Side-chain substitutions in a minibinder against an actinomycete antibiotic biosynthesis monooxygenase

The target is an antibiotic biosynthesis monooxygenase from Actinomycetes, or possibly one domain of it, with the sequence: MPYVHVAHTPGQSLADYRAVAAEAVGDDPPQGLLVSIAGDADGALHTVDVWDSQASADRFAAERLFPAFQKTGRGPGAEATYVVFETDQVSLDGGAR

Its site consists of a helical stretch and the loop that follows. Facing it are four strands of a 63-residue minibinder, whose starting sequence is: SKTKYELIKIEEEDVTIIIFKQLTIDEENGIIKYILIITTFIKDKKTGKSKQIIRTITREELN

Structure prediction before any mutation:
Amino acid sequence: MPYVHVAHTPGQSLADYRAVAAEAVGDDPPQGLLVSIAGDADGALHTVDVWDSQASADRFAAERLFPAFQKTGRGPGAEATYVVFETDQVSLDGGAR
Amino acid sequence: SKTKYELIKIEEEDVTIIIFKQLTIDEENGIIKYILIITTFIKDKKTGKSKQIIRTITREELN
Repeated sequence: MPYVHVAHTPGQSLADYRAVAAEAVGDDPPQGLLVSIAGDADGALHTVDVWDSQASADRFAAERLFPAFQKTGRGPGAEATYVVFETDQVSLDGGAR
Repeated sequence: SKTKYELIKIEEEDVTIIIFKQLTIDEENGIIKYILIITTFIKDKKTGKSKQIIRTITREELN
């Protein structure tokens, strides 16, 4: 079942996102990632990531993302907030699917 | 404020445990605030199932 991860990271920017992504992803796209959206708004980094399963998201976090946070030092701070949920209601072009 | 990160990986025969620590130290107006966020990721290798546990510990001190 698709797994949605929404993050709200005050004090971070797209520059921080890109530095972490260069380390965590580089030229090797994560398996199971369906949609990835990142943007700056009101002094915070906002991300929405949709995965084909929670297992895919957890694998990326454990094997690639957390190590990248440690290596770069550009991960989230204490004010970051998250919403996660599973859903089969994923539509990209107006809901025809 | 500054955030420091620590990653601990424990590999067992049937389970993988990842512990990710985020320590933020914030100093403002003579007060030092410590915020420790511990994310523990536990994967059962046989079933492929995993769970995530997040714990936050805060402490304040006069500088």

On the target, the helical part runs from Gln54 to Gln70 and includes Asp58, Ala62, Phe66 and Phe69, while the loop runs from Gly73 to Glu79. All structures and outcomes here are computed, with each ranking decided by prediction and none by experiment. Each candidate is made from the best design so far and compared with it, and its substitutions are carried forward only if it ranks higher.

The first candidate has asparagine in place of the binder's Phe20, a second-strand residue that rests against target Phe66 and Phe69. Computed binding goes down sharply. The binder can no longer be placed reliably on the target, probably because a small polar amide cannot cover the two aromatic rings as phenylalanine does.

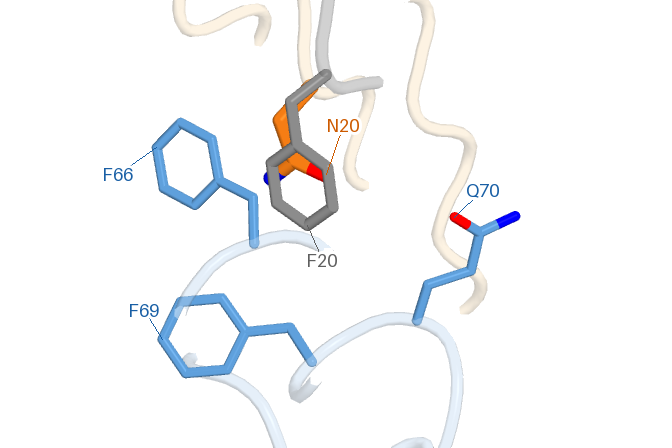
Asparagine (new, orange) in place of binder Phe20 (old, gray), with target Phe66, Phe69 and Gln70 in blue. Here and below, any dashes link polar atoms that lie close in one sampled model; a bond that most other predictions lack is treated as absent in the text.

Tyrosine in place of the same Phe20 adds a hydroxyl to the ring that meets target Phe66 and Phe69. This candidate ranks far lower, and its position on the target is uncertain. An aromatic ring alone is evidently insufficient; the hydroxyl may crowd the patch or be buried without a partner.

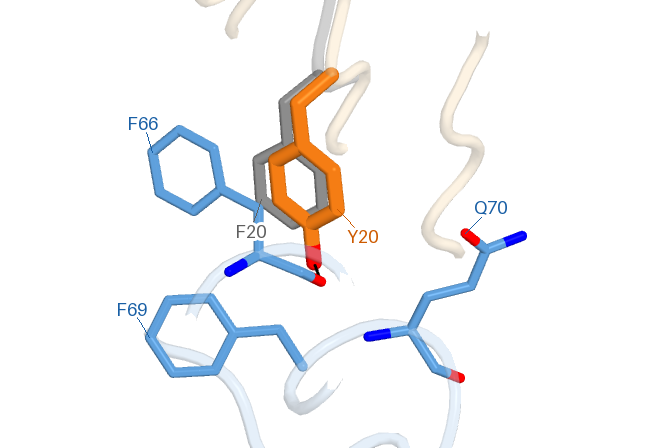
Tyrosine in place of binder Phe20, with target Phe66, Phe69 and Gln70.

Further along the second strand, phenylalanine goes in place of the binder's Gln22, which hydrogen-bonds to the backbone of target Pro76. The result is a large drop in computed binding, with no dependable model of the complex. Phenylalanine's side chain cannot make that hydrogen bond, which may explain the loss.

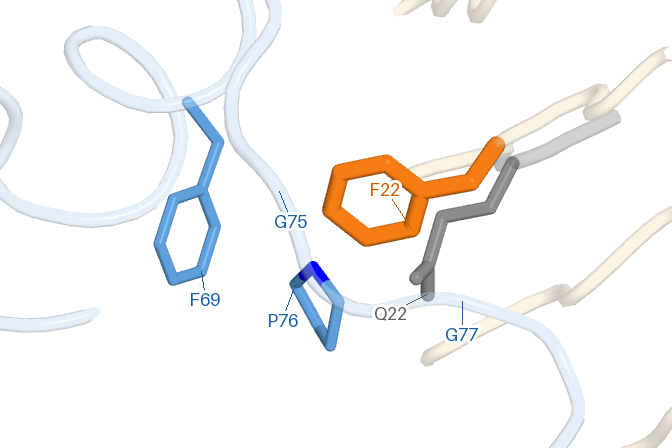
Phenylalanine in place of binder Gln22, with target Phe69, Gly75, Pro76 and Gly77.

The binder's Thr24, also on the second strand, lies against Ala78 in the target loop. With asparagine in its place, the design ranks lower. No clear binding arrangement emerges, but threonine's methyl-bearing branch plausibly suits the alanine better than an amide does.

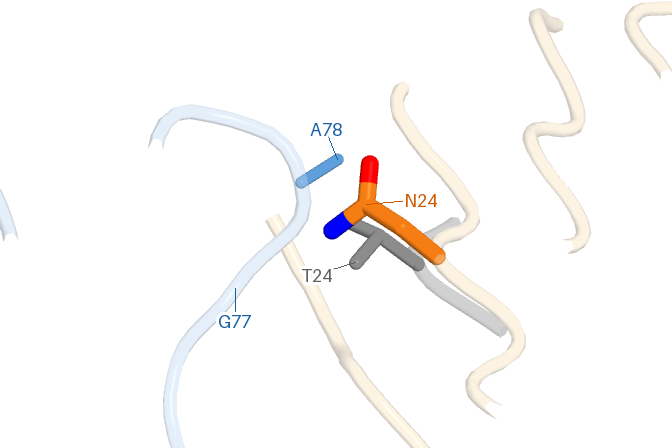
Asparagine in place of binder Thr24, with target Gly77 and Ala78.

On the third strand, isoleucine goes in place of the binder's Lys43, which has no consistent contact with the target. Computed binding goes up sharply, and the substitution is carried forward. Ile43 only grazes target Ala62, while binder Ser50 now packs against target Asp58. These small changes do not fully explain the gain; isoleucine may steady the strand, or it may help to remove a positive charge near target Arg59.

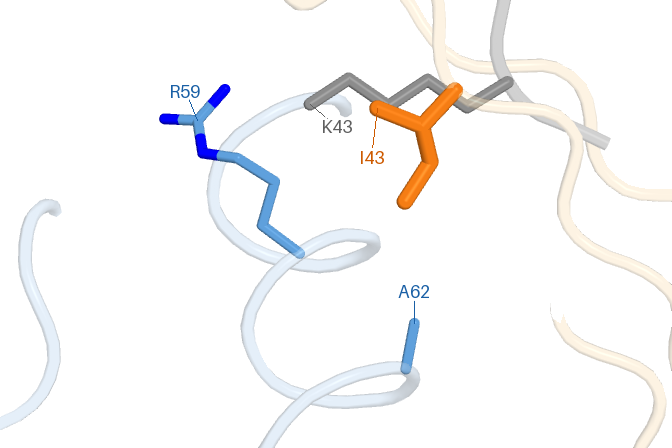
Isoleucine in place of binder Lys43, with target Arg59 and Ala62.

The next candidate has asparagine in place of the binder's Ser50, a fourth-strand residue that both touches and hydrogen-bonds to target Asp58. It ranks far lower, and the predicted complex becomes unreliable. Serine's short hydroxyl side chain may meet the carboxylate at a spacing that a larger residue cannot match.

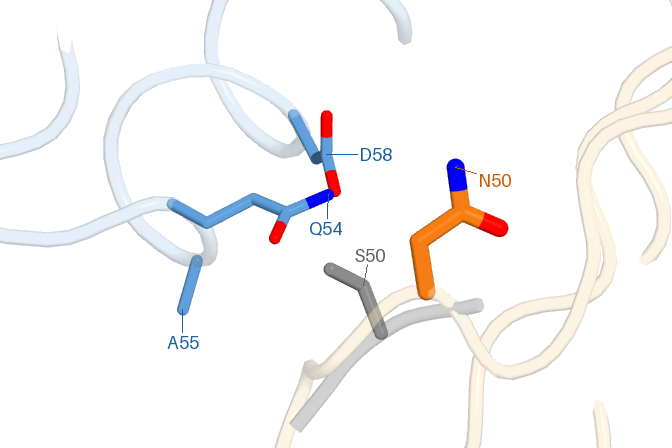
Asparagine in place of binder Ser50, with target Gln54, Ala55 and Asp58.

Tyr5, on the binder's first strand, lies against target Phe69, Gln70, Gly73 and Gly75 and hydrogen-bonds to the backbone of Gly75 and Pro76. Asparagine in place of Tyr5 sends computed binding far down, leaving the binder without a well-defined position. Asparagine is probably too short to fill the corner between helix and loop while also reaching the loop backbone.

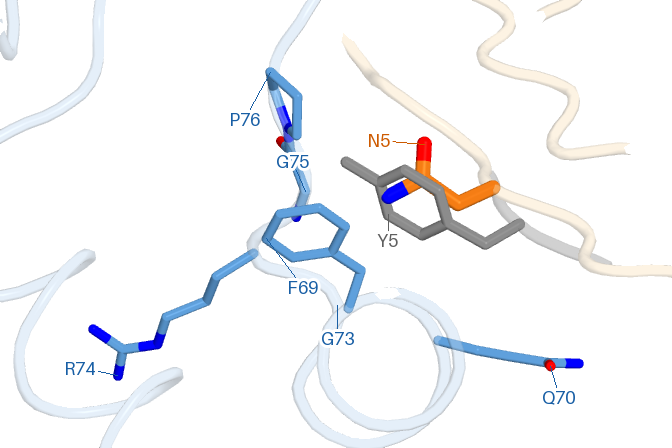
Asparagine in place of binder Tyr5, with target Phe69, Gln70 and Gly73 through Pro76.

Lysine in place of the binder's Leu7 changes a first-strand residue that contacts target Pro67. The design ranks far lower, and how it would sit on the target is unresolved. A long, positively charged side chain may be poorly accommodated beside the nonpolar proline.

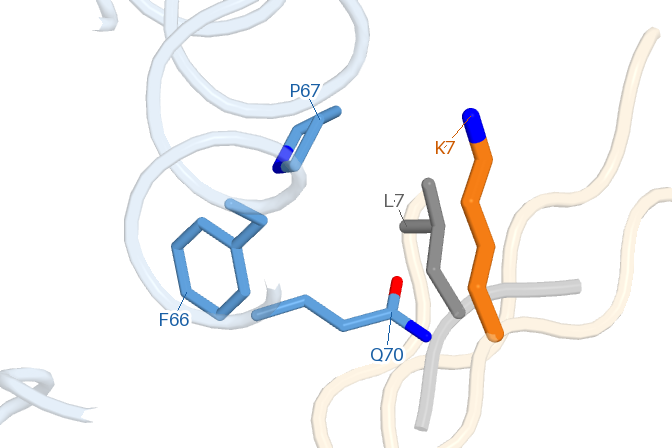
Lysine in place of binder Leu7, with target Phe66, Pro67 and Gln70.

Isoleucine in place of the binder's Phe20 offers target Phe66 and Phe69 a branched aliphatic partner instead of a ring. Computed binding goes down steeply, with no trustworthy placement of the binder. Taken with asparagine and tyrosine, this suggests that the patch needs phenylalanine's flat shape and reach as well as its nonpolar character.

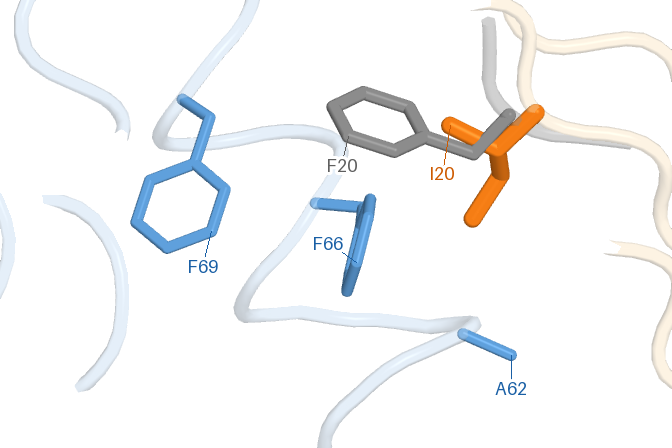
Isoleucine in place of binder Phe20, with target Ala62, Phe66 and Phe69.

On the third strand, the binder's Phe41 touches target Asp58, Ala61, Ala62 and Phe66. A candidate with tyrosine in its place ranks far lower. Tyr41 keeps Asp58 and Phe66 but loses the alanines, and binder Thr39 parts from target Phe66, although binder Tyr5 gains contact with target Pro76. The added hydroxyl may keep the ring from settling against the helix.

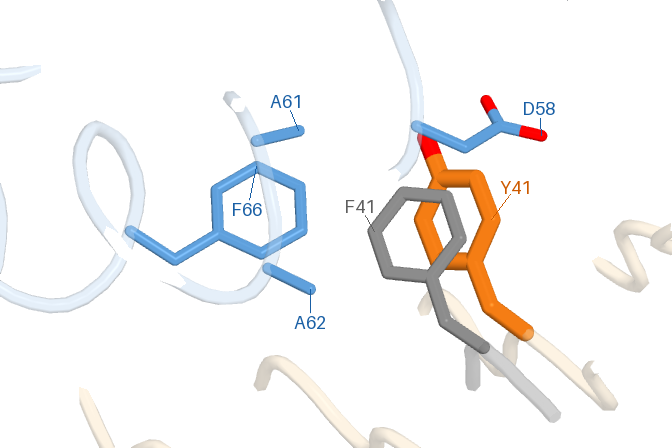
Tyrosine in place of binder Phe41, with target Asp58, Ala61, Ala62 and Phe66.

Phenylalanine in place of the binder's Thr39 enlarges a third-strand residue that rests on target Phe66. Computed binding goes down. The new ring still meets Phe66, but binder Gln22 trades its hydrogen bond to the target's Pro76 backbone for packing and a backbone hydrogen bond at Gly77. The extra bulk may shift the binder relative to the loop.

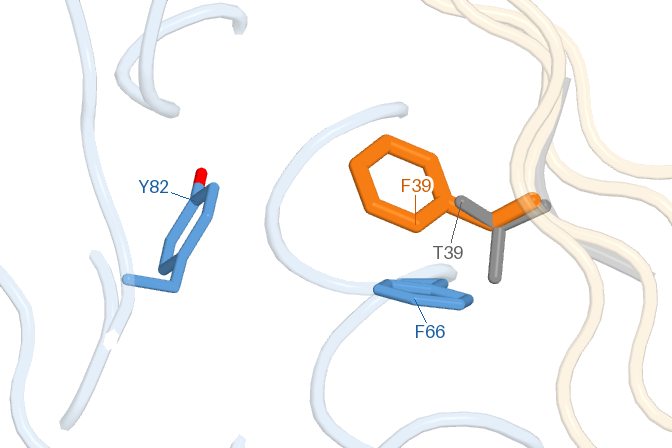
Phenylalanine in place of binder Thr39, with target Phe66 and Tyr82.

Another candidate has isoleucine in place of the binder's Phe41, the ring lying across target Asp58, Ala61, Ala62 and Phe66. It ranks far higher and becomes the best design so far. Ile41 retains all but the Ala61 contact, and binder Gln52 gains a hydrogen bond to target Asp58. A compact, nonpolar, strand-favoring side chain may let the sheet sit closer to the helix than either aromatic residue allows.

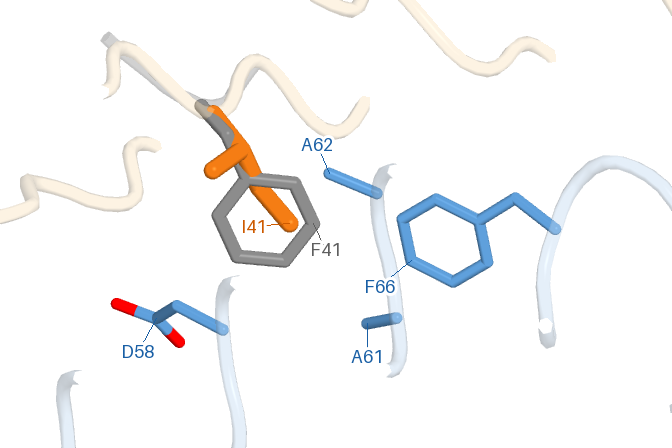
Isoleucine in place of binder Phe41, with target Asp58, Ala61, Ala62 and Phe66.

With Ile41 and Ile43 now in the binder, histidine goes in place of its Gln22, the hydrogen-bond partner of the target's Pro76 backbone. Computed binding goes down by a wide margin. His22 merely brushes target Pro76 and Gly77. Binder Leu7 gains contact with target Phe66, but the backbone of binder Gly48 loses a hydrogen bond to target Arg59. The shorter, stiffer histidine probably cannot put a donor where glutamine does.

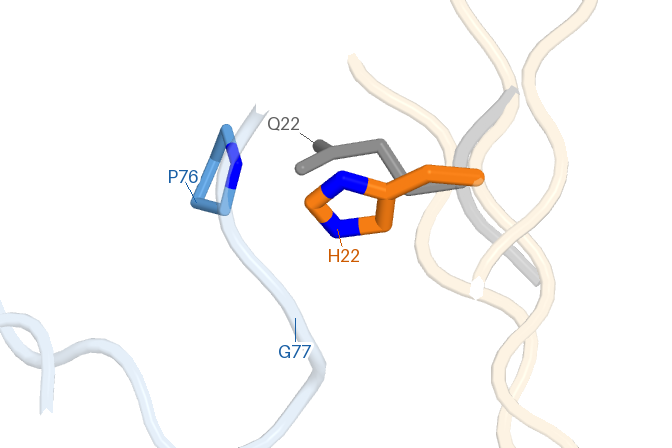
Histidine in place of binder Gln22, with target Pro76 and Gly77.

Tyrosine in place of the binder's Ser50 puts a ring where serine packs and hydrogen-bonds with target Asp58. The candidate ranks far lower. Tyr50 lies against target Asp58 and Arg59 and hydrogen-bonds to Glu63, and binder Leu7 reaches target Phe66. However, serine's bond to Asp58 is gone, as is that from binder Gly48 to target Arg59. As with asparagine, a larger residue seems to disturb a close fit.

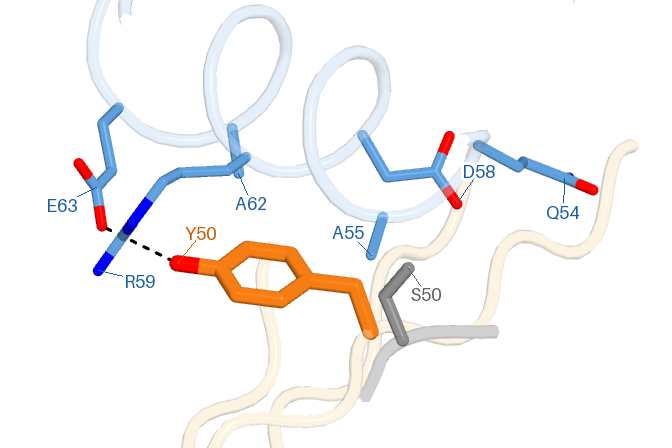
Tyrosine in place of binder Ser50, with target residues including Asp58, Arg59 and Glu63.

Two binder substitutions come together next: glutamate in place of Gln22, which bonds to the target's Pro76 backbone, and histidine in place of fourth-strand Lys51, which skims target Asp58. Computed binding goes down. Glu22 has only marginal contact with target Pro76 and Gly77, and His51 with Asp58. Binder Tyr5 gains packing against Pro76, while binder Ile37 loses target Ala78. Charged glutamate cannot donate a hydrogen bond to a backbone carbonyl, a plausible cause, though the two effects are not separated.

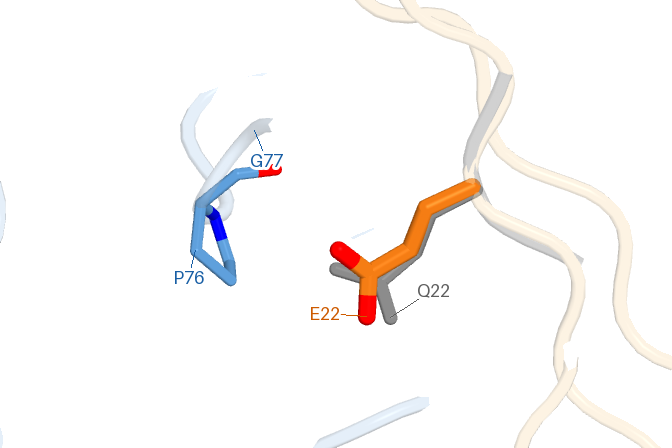
Glutamate in place of binder Gln22, with target Pro76 and Gly77.

On the binder's second strand, threonine goes in place of Ile18, which contacts target Ala62, and lysine in place of Asp26, which has no regular target partner. This design ranks higher, and both substitutions are kept. Thr18 still meets Ala62, and Lys26 makes no lasting contact. Binder Leu7 now reaches target Phe66, and binder Lys9 hydrogen-bonds to the Ala62 backbone. The smaller threonine may let the first strand approach, or the charge change may help; neither can be credited alone.

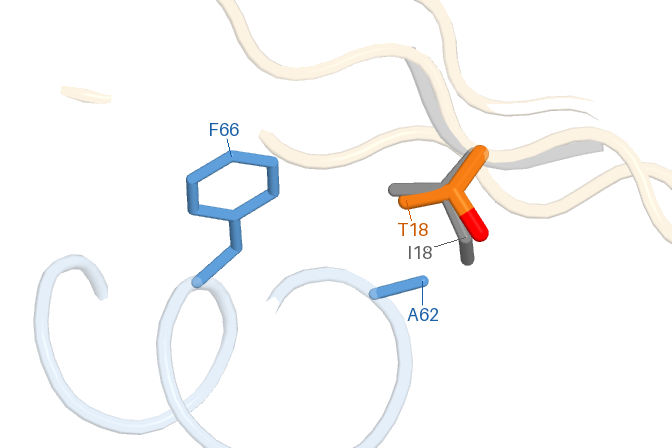
Threonine in place of binder Ile18, with target Ala62 and Phe66.

On the binder's first strand, histidine goes in place of Glu6, which lightly touches target Gln70, and asparagine in place of Leu7, which rests on target Phe66 and Pro67. Computed binding is essentially unchanged, and the pair is not kept. His6 stays at the fringe of Gln70. Asn7 keeps Phe66, loses Pro67 and bonds to Gln70 through its own backbone, while binder Lys9 loses its bond to target Ala62. Gains and losses may cancel, so in this setting position 7 need not be hydrophobic.

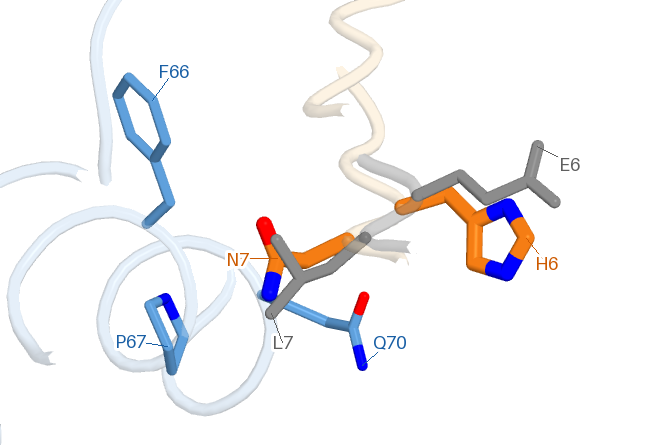
Histidine in place of binder Glu6 and asparagine in place of Leu7, with target Phe66, Pro67 and Gln70.

A further candidate restores isoleucine in place of the binder's Thr18, against target Ala62, and has threonine in place of its third-strand Ile37, against target Ala78. It ranks lower. Ile18 still meets Ala62, but Thr37 has no stable target contact. Binder Leu7 leaves target Phe66, and binder Lys9 loses its bond to Ala62. Both contacts had arrived alongside Thr18, which hints at a role for that residue, but the lost Ala78 packing could also account for the decline.

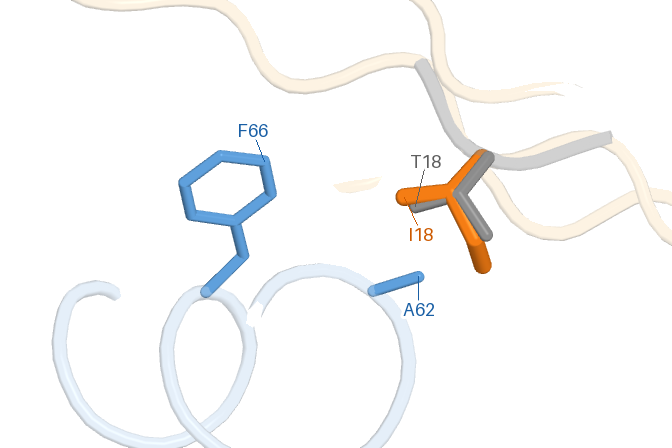
Isoleucine in place of binder Thr18, with target Ala62 and Phe66.

The best design overall has threonine in place of Ile18, lysine in place of Asp26, and isoleucine in place of both Phe41 and Lys43. It ranks far higher than the start, and its interface is predicted with confidence. Its sequence is: SKTKYELIKIEEEDVTITIFKQLTIKEENGIIKYILIITTIIIDKKTGKSKQIIRTITREELN

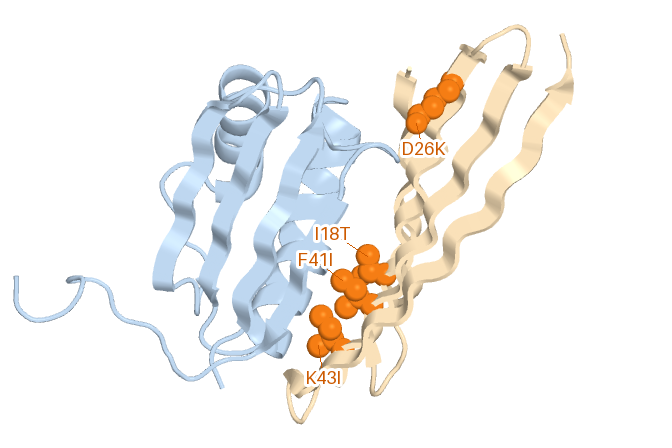
The final complex, with the target in pale blue, the binder in pale orange and side chains that differ from the start as orange spheres.

Against this target, the predictions favor a sheet that covers the nonpolar face of the helix and makes hydrogen bonds at either end. Binder Phe20 lies against target Phe66 and Phe69, where asparagine, tyrosine and isoleucine all rank far lower. At the loop, the predictions favor the long aromatic reach of binder Tyr5 and the amide donor of Gln22, both bonded to the target backbone, with the branched side chains of binder Thr24, Ile35 and Ile37 around target Ala78.

Along the rest of the helix, compact side chains are favored. The clearest gains in computed binding come from binder Ile41, against target Asp58, Ala62 and Phe66, and binder Ile43, which meets target Arg59 in the final model. The small Ser50 and the polar Gln52 of the binder hydrogen-bond to Asp58, while its Thr18 and Lys26 are supported only as a pair. The predictions argue against added bulk at binder positions 39, 41 and 50, lysine at 7, asparagine at 5 or 24, and substitutions at 22 that give up the hydrogen bond to the target loop.